# Mutating a minibinder against a bacterial cell wall hydrolase

The target is a bacterial cell wall hydrolase.

Target sequence: MKVVLILDEFLKIPYNAKRYPRKKRVIDVFKGANCQLFVYEFLRCNGYDIPFDYRSSGLWEDQKFTKRVKSLKPFDILFFNKTSNSYGAHLGIYIGSDKVIHLSRVAGYAAVWGMEEFKKYDRYKYFLGAKRLKQKKV

Starting binder sequence: MKEFSSREEFIEYLAENVLEAYGNKEEALRDIAEYFYIYMGLSEERKEEAFDFALSYIENEGDDVSAEEVLEALAEFIEELKEE

Co-folded model of the target and the binder:
């Protein structure tokens, strides 16, 4: 199993709701991102081909590029919300050892949180589950 | 054809009469994108970008933002697009 690497540069990225996944790809994520753009660019920098621009609900329902999983592995995409609804769910990347790298409005900058930290916030208190890319790393 | 004397009047109208009035946010936002297309001088391509941004913003920022906050964010997004 490959070691999950954390790029220090990613922890400097500020939250910016106006920079999100779209057809005209955002070239410089380091100027800011929302949680989905951050997750997709983090995965891309770690060797994954991300050929989609889904919002959280679309990614949750996707069966073409991703599958739902019950046992967590590094690079799994984790979904948190105030309810079990996937609409507007917050995304993070599992990096092993009960830790998640994510970019949230609450934190203001990208951060690594333990899984239990999310439960402290009403907005993130419900863990919907995890999705895994079907592809292998490039 | 509704006419507006200021951007503030435009945003207030859309907040009260379109975004908050519609039960379906996607339907409301599609109409709102047409208004921004008309009143901010967007190309047809930019109209679709405005609609897509508004959907993403409402989904991600959720119930914690007012209708006016959504529309102001959309206006700012459009201004940034024009600079590019």
């Amino acid at each position: 199993m490959k070691v999950v690497l954390i790029l220090d540069e990613f922890l400097k990225i500020p939250y910016n709701a106006k920079r999100y996944p779209r057809k005209k790809r955002v070239i410089d994520v380091f100027k800011g991102a929302n949680c989905q753009l951050f997750v997709y660019e983090f995965l891309r920098c770690n060797g994954y081909d991300i050929p989609f621009d889904y919002r959280s609900s679309g990614l949750w329902e996707d069966q073409k590029f991703t599958k739902r999983v019950k046992s967590l592995k590094p690079f799994d995409i984790l979904f948190f919300n105030k309810t079990s609804n996937s609409y507007g769910a917050h995304l993070g990347i599992y990096i092993g050892s009960d830790k998640v790298i994510h970019l949230s409005r609450v934190a203001g900058y990208a951060a690594v949180w333990g899984m239990e930290e999310f439960k402290k916030y009403d907005r993130y208190k419900y863990f919907l589950g995890a999705k895994r890319l079907k592809q292998k790393k490039v | 054809m509704k006419e507006f004397s200021s951007r503030e009047e435009f945003i207030e109208y859309l907040a009260e009469n379109v975004l908050e009035a519609y039960g379906n946010k996607e339907e409301a936002l599609r109409d709102i994108a047409e208004y921004f297309y008309i009143y901010m001088g967007l190309s047809e391509e930019r109209k679709e970008e405005a609609f897509d941004f508004a959907l993403s913003y409402i989904e991600n920022e959720g119930d914690d933002v007012s209708a006016e906050e959504v529309l102001e964010a959309l206006a700012e997004f459009i201004e940034e697009l024009k600079e590019e």

Every structure and binding effect below is predicted by computer rather than measured.

## Mutant 1

The binder takes tryptophan in place of both Ala73 and Leu81, helix 4 residues that only graze the target's Lys18 and Arg22, respectively. By the score, the mutant is far inferior to the starting design, which remains the incumbent. No reliable binding pose emerges. Two bulky rings may be too much here, though neither is tested alone.

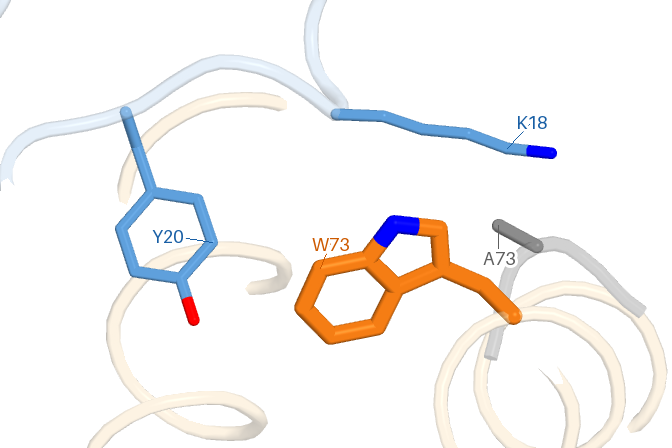
Tryptophan in place of Ala73 near target Lys18 and Tyr20, with the old side chain gray, the new one orange and target residues blue. In every panel, a dashed line is a polar contact in that particular model; some don't hold up in repeat predictions, and the text doesn't count them.

## Mutant 2

Three mutations come together: asparagine in place of Tyr57, glycine in place of Ala73 and tyrosine in place of Leu81. Binder Tyr57, on helix 3, rests against target Ala17, while the other two hardly reach the target. The set is computed to be strongly unfavorable, and its placement is uncertain. Lost aromatic packing or a helix loosened by glycine could be responsible.

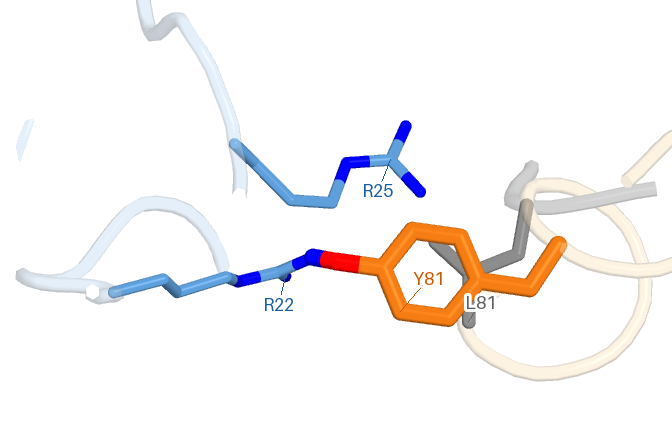
Tyrosine in place of Leu81, with target Arg22 and Arg25.

## Mutant 3

Helix 3 receives tyrosine in place of Leu55, which brushes target Arg55. This mutant is inferior by the score. It has no dependable pose, so contacts cannot explain the result.

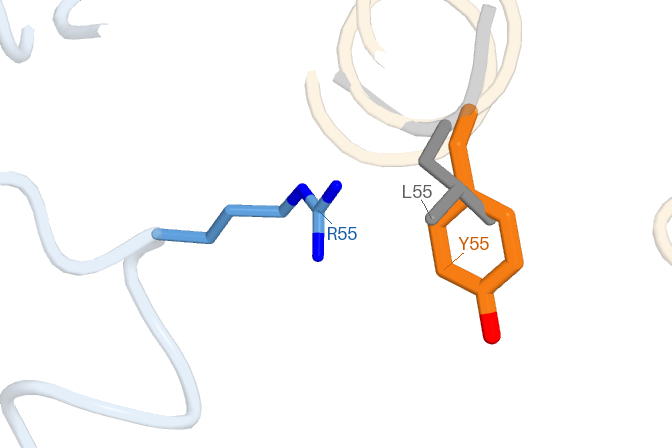
Tyrosine in place of Leu55, with target Arg55.

## Mutant 4

This mutant has alanine in place of Ser56 and lysine in place of Glu61, both on helix 3. Binder Ser56 lies against target Tyr20. Glu61 touches the target's Tyr15 and Ala17, hydrogen-bonds to that tyrosine and forms a salt bridge with target Arg105.

The pair is computed to be highly unfavorable, and the model cannot settle on a complex. The charge reversal is the likelier cause, since it puts a positive side chain near an arginine.

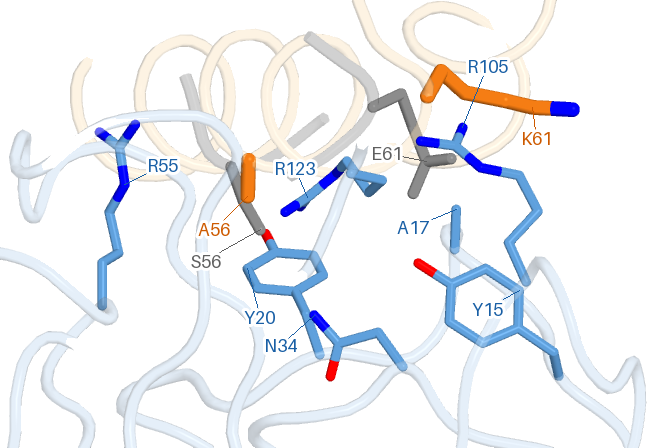
Lysine in place of Glu61 and alanine in place of Ser56, with target Tyr15, Ala17, Tyr20 and Arg105.

## Mutant 5

The mutations are phenylalanine in place of Ser56, glutamate in place of Asp64 and phenylalanine in place of Val70. On helix 3, Ser56 meets target Tyr20 and Asp64 skims target Arg123. Val70, on helix 4, has no lasting target contact.

Superior by the score, the mutant becomes the incumbent with all three mutations. Binder Phe56 packs among the target's Tyr20, Pro21, Gln36, Tyr54 and Arg55. Glu64 leans on target Arg105, Phe70 stays out of the interface, and binder Asp52 loses its contacts with target Tyr20 and Arg55. The ring at 56 plausibly fills space that serine leaves empty, although this mutant does not isolate its effect.

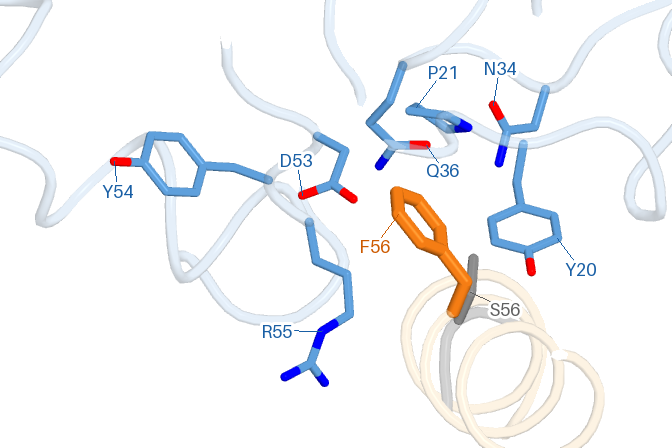
Phenylalanine in place of Ser56, among target Tyr20, Pro21, Gln36, Tyr54 and Arg55.

## Mutant 6

Leucine goes in place of Phe56, the binder ring lying in the patch around target Tyr20 and Tyr54. The mutation is computed to be very unfavorable. Leucine still reaches the target's Tyr20 and Arg55 but misses its Pro21, Gln36 and Tyr54, and binder Glu59 loses its hydrogen bonds to target Ser57. Hydrophobicity alone seems insufficient without the reach and flat face of the ring.

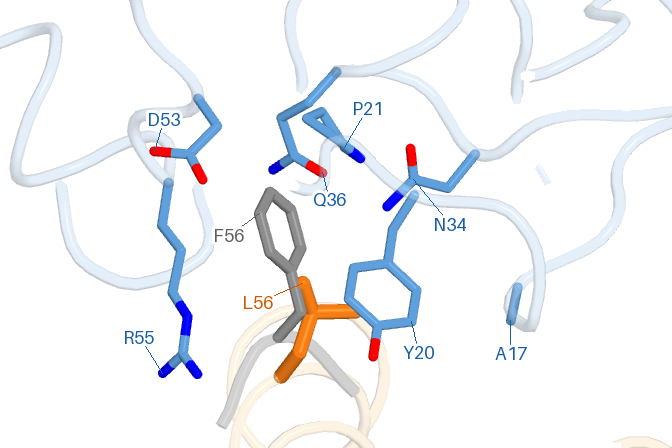
Leucine in place of Phe56, with target Tyr20, Pro21, Gln36 and Arg55.

## Mutant 7

The binder carries isoleucine in place of Glu59 and aspartate in place of Glu80. From helix 3, Glu59 packs against the target's Arg55, Tyr87 and Gly88, pairs with the charge of that arginine, and hydrogen-bonds to target Ser57 and the Gly88 backbone. From helix 4, Glu80 forms a salt bridge with target Lys18.

By the score this is far inferior, and no trustworthy pose is found. A β-branched residue may sit poorly at 59, or the shorter acid may fall short of the lysine.

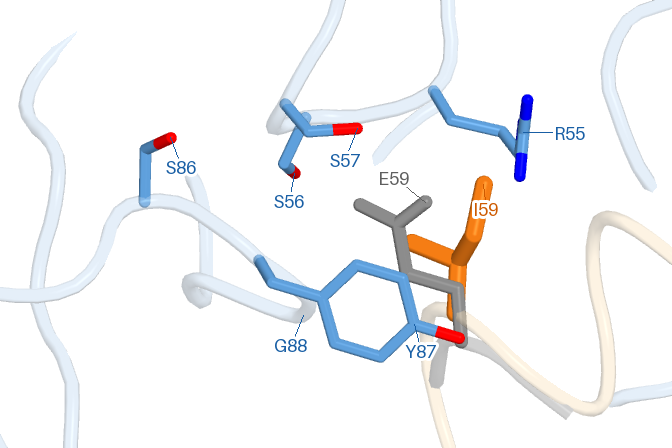
Isoleucine in place of Glu59, laid onto the incumbent's pose, with target Arg55, Ser57, Tyr87 and Gly88.

## Mutant 8

Helix 3 takes tryptophan in place of Glu49, glutamate in place of Phe56 and histidine in place of Glu59. The backbone of Glu49 hydrogen-bonds to target Tyr20, Phe56 fills the patch beside that tyrosine, and Glu59 pairs with target Arg55. The combination is computed to be severely unfavorable, with no credible docking. Burying a charge where the ring sat is one plausible cause.

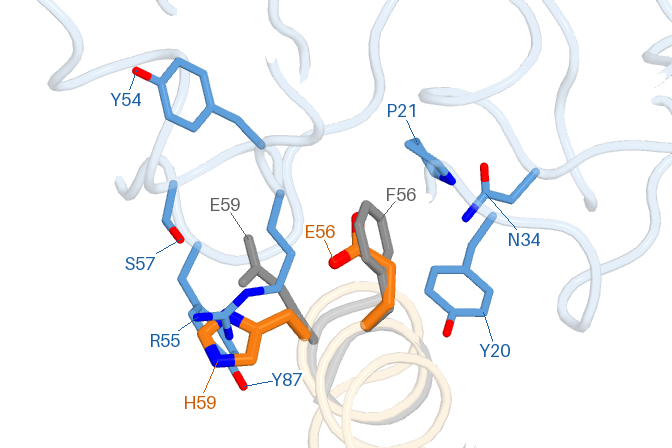
Histidine in place of Glu59 and glutamate in place of Phe56, laid onto the incumbent's pose, with target Tyr20, Arg55 and Tyr87.

## Mutant 9

Helix 4 has tryptophan in place of Phe77, which lies against target Tyr20, and alanine in place of Glu80, a charge partner of target Lys18. The mutant is about level by the score, so the incumbent stays.

Trp77 keeps the contact with target Tyr20 and also reaches target Arg22. Ala80 gives up the salt bridge, while binder Glu45 gains one with target Arg25. Gains and losses may cancel, or each may matter little.

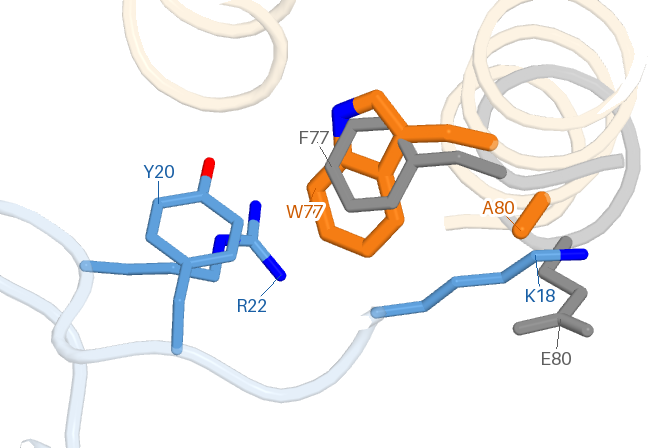
Tryptophan in place of Phe77 and alanine in place of Glu80, with target Lys18, Tyr20 and Arg22.

## Mutant 10

The single mutation is tyrosine in place of Ile58, a helix 3 residue in marginal contact with target Tyr87. It is computed to be favorable and is carried forward.

The new ring makes no more than the same glancing contact. Elsewhere, binder Asp52 regains its hydrogen bond to target Tyr20 and Glu64 forms a salt bridge with target Arg123. Binder Arg46 is no longer near the like charge of target Arg25, and Glu61 stops packing against target Tyr15. Local contacts do not explain the gain, which may come from a small shift in how the helix sits.

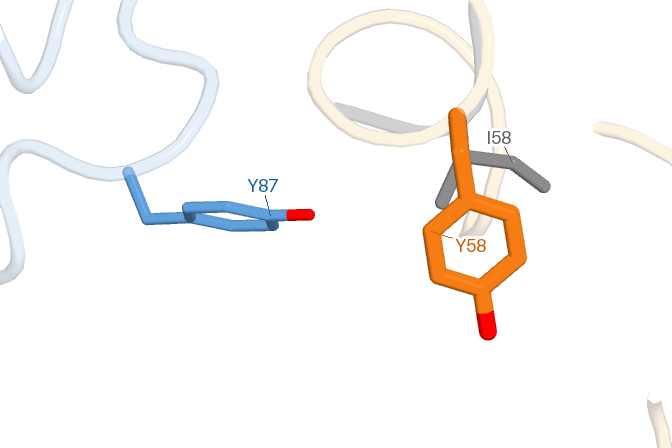
Tyrosine in place of Ile58, with target Tyr87.

## Mutant 11

At the binder's C-terminus, aspartate stands in place of Glu84, which forms a salt bridge with target Arg25. The change is computed to be roughly neutral and is not kept. The shorter acid has no stable target partner, and binder Glu59 adds a hydrogen bond to the backbone of target Ser56. A salt bridge from a flexible chain end is probably worth little.

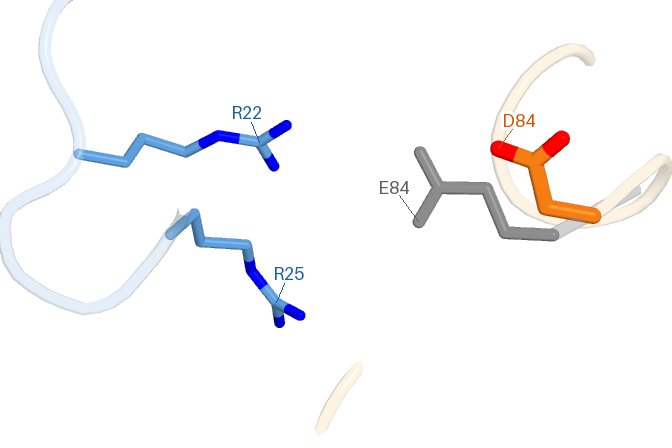
Aspartate in place of Glu84, with target Arg22 and Arg25.

## Mutant 12

Arginine in place of Tyr57 comes with valine in place of Leu81. The tyrosine covers target Ala17, and the leucine just reaches target Arg22. The result is far inferior to the incumbent by the score, and the binding mode is unresolved. Arginine may be a poor cover for alanine and brings positive charge toward target Lys18, but valine could also weaken helix 4.

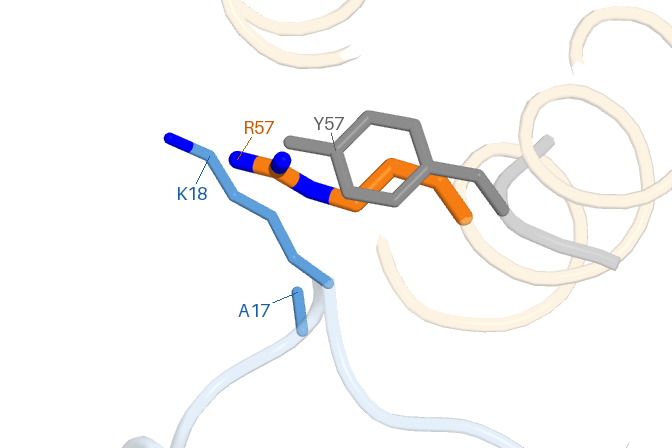
Arginine in place of Tyr57, with target Ala17 and Lys18.

## Mutant 13

Glutamine is tried in place of Phe56, whose ring touches the target's Tyr20, Pro21, Gln36, Tyr54 and Arg55. The computed effect is unfavorable. Of those partners, glutamine retains only Tyr20 and Arg55, as leucine does, and binder Glu59 again lets go of target Ser57. Added packing by the binder's Leu55, Glu61 and Phe77 apparently cannot make up for the ring.

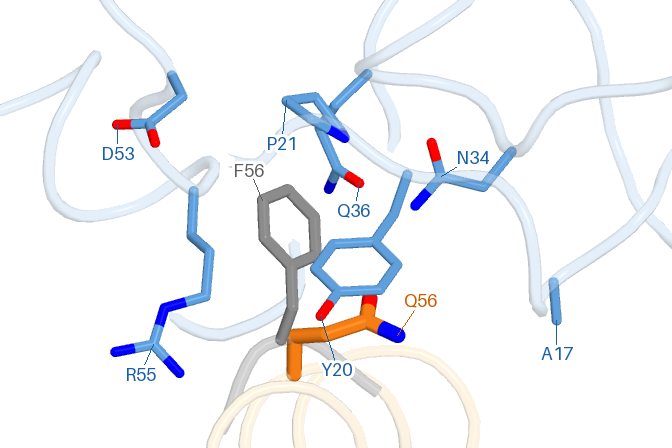
Glutamine in place of Phe56, with target Tyr20, Pro21, Gln36 and Arg55.

## Mutant 14

This mutant has serine in place of Glu59, the acid that pairs with target Arg55, hydrogen-bonds to target Ser57 and Gly88, and lies against target Tyr87. By the score it is about equal to the incumbent, which keeps its glutamate.

Serine retains only the contact with target Tyr87, so the polar network seems to contribute less than its extent suggests. Losing that network is therefore unlikely, on its own, to explain mutants 6, 7, 8 or 13.

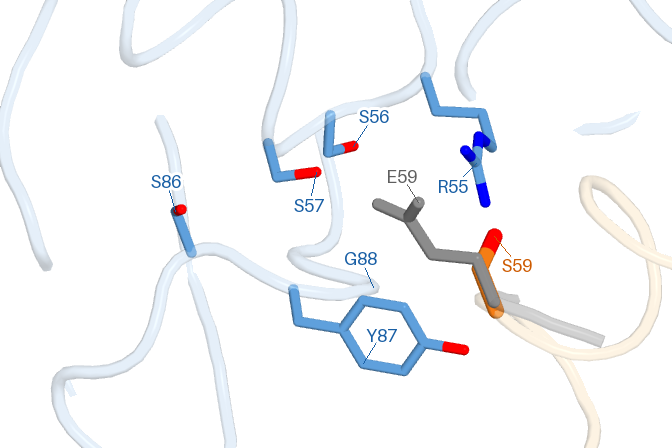
Serine in place of Glu59, with target Arg55, Ser57, Tyr87 and Gly88.

## Mutant 15

The binder receives valine in place of Phe56, the ring between target Tyr20 and Arg55, and glutamate in place of Leu81, which grazes target Arg22. Together they are computed to be unfavorable.

Glu81 forms a salt bridge with target Arg22, and binder Glu64 gains one with target Arg105. Valine, however, misses the target's Pro21, Gln36 and Tyr54. Given the single mutations at 56, the lost packing probably outweighs the new charge pairs.

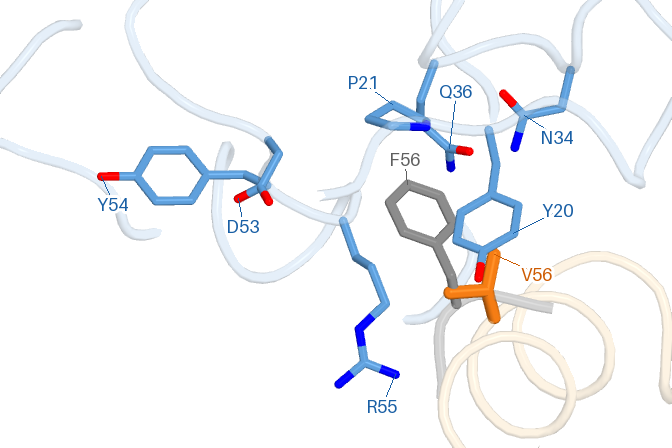
Valine in place of Phe56, with target Tyr20, Pro21, Gln36, Tyr54 and Arg55.

## Mutant 16

Helix 4 takes methionine in place of Ala73, which scarcely meets target Lys18, and valine in place of Ile78, which has no persistent target contact. The pair is superior by the score, and both mutations enter the incumbent.

Met73 now packs against target Lys18, while Val78 stays off the interface. Binder Phe53 picks up target Ala17, and Glu61 shifts its packing from that alanine to target Arg105. On the cost side, binder Glu64 loses its salt bridge with target Arg123, and Arg46 again nears target Arg25. Flexible methionine may suit the hydrocarbon stem of the lysine, but the two mutations are not tested separately.

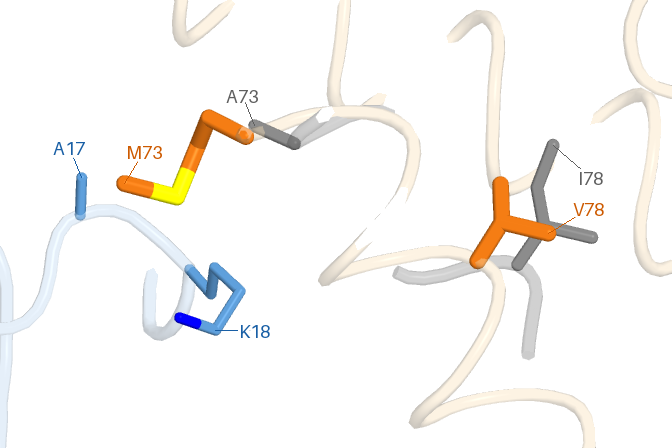
Methionine in place of Ala73 and valine in place of Ile78, with target Ala17 and Lys18.

## What the predictions favor

The best design is mutant 16, far superior to the start by the score. It carries Phe56, Tyr58, Glu64, Phe70, Met73 and Val78, and its interface is predicted with confidence.

Final binder sequence: MKEFSSREEFIEYLAENVLEAYGNKEEALRDIAEYFYIYMGLSEERKEEAFDFALFYYENEGDEVSAEEFLEMLAEFVEELKEE

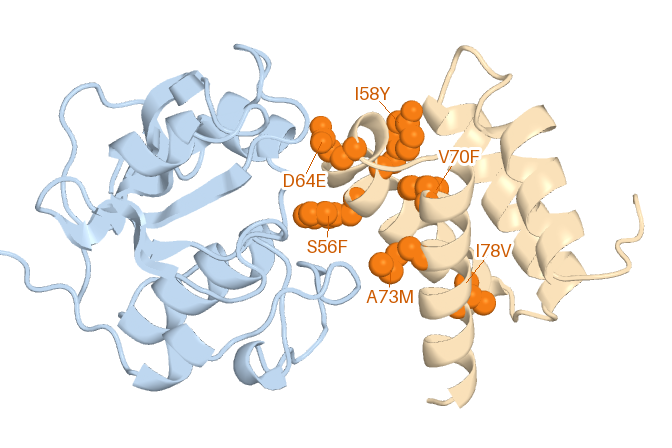
The whole final complex, with the target pale blue, the binder pale orange and side chains that differ from the start as orange spheres.

Binder helices 3 and 4 carry the modelled interface. The clearest preference is for phenylalanine at 56, spanning the target's Tyr20, Pro21, Gln36, Tyr54 and Arg55. Around it, the binder's Phe53, Tyr57, Met73 and Phe77 lay aromatic or flexible hydrophobic surface over the target's Ala17, Lys18 and Tyr20. Tyrosine is also favored at binder position 58, for unclear reasons.

The surrounding target surface is basic, and the design meets it with acids: binder Glu61 pairs with target Arg105, Glu64 with target Lys82, and Glu76 and Glu80 with target Lys18. Not every salt bridge is needed, since those from binder positions 59 and 84 can each be lost at little predicted cost.

The predictions argue most directly against smaller or nonaromatic side chains at binder position 56 and against tyrosine at 55. With less certainty, because the mutations come in combinations, they also disfavor positive charge at 57 or 61, loss of the ring at 57, and bulky aromatics at 73 or 81.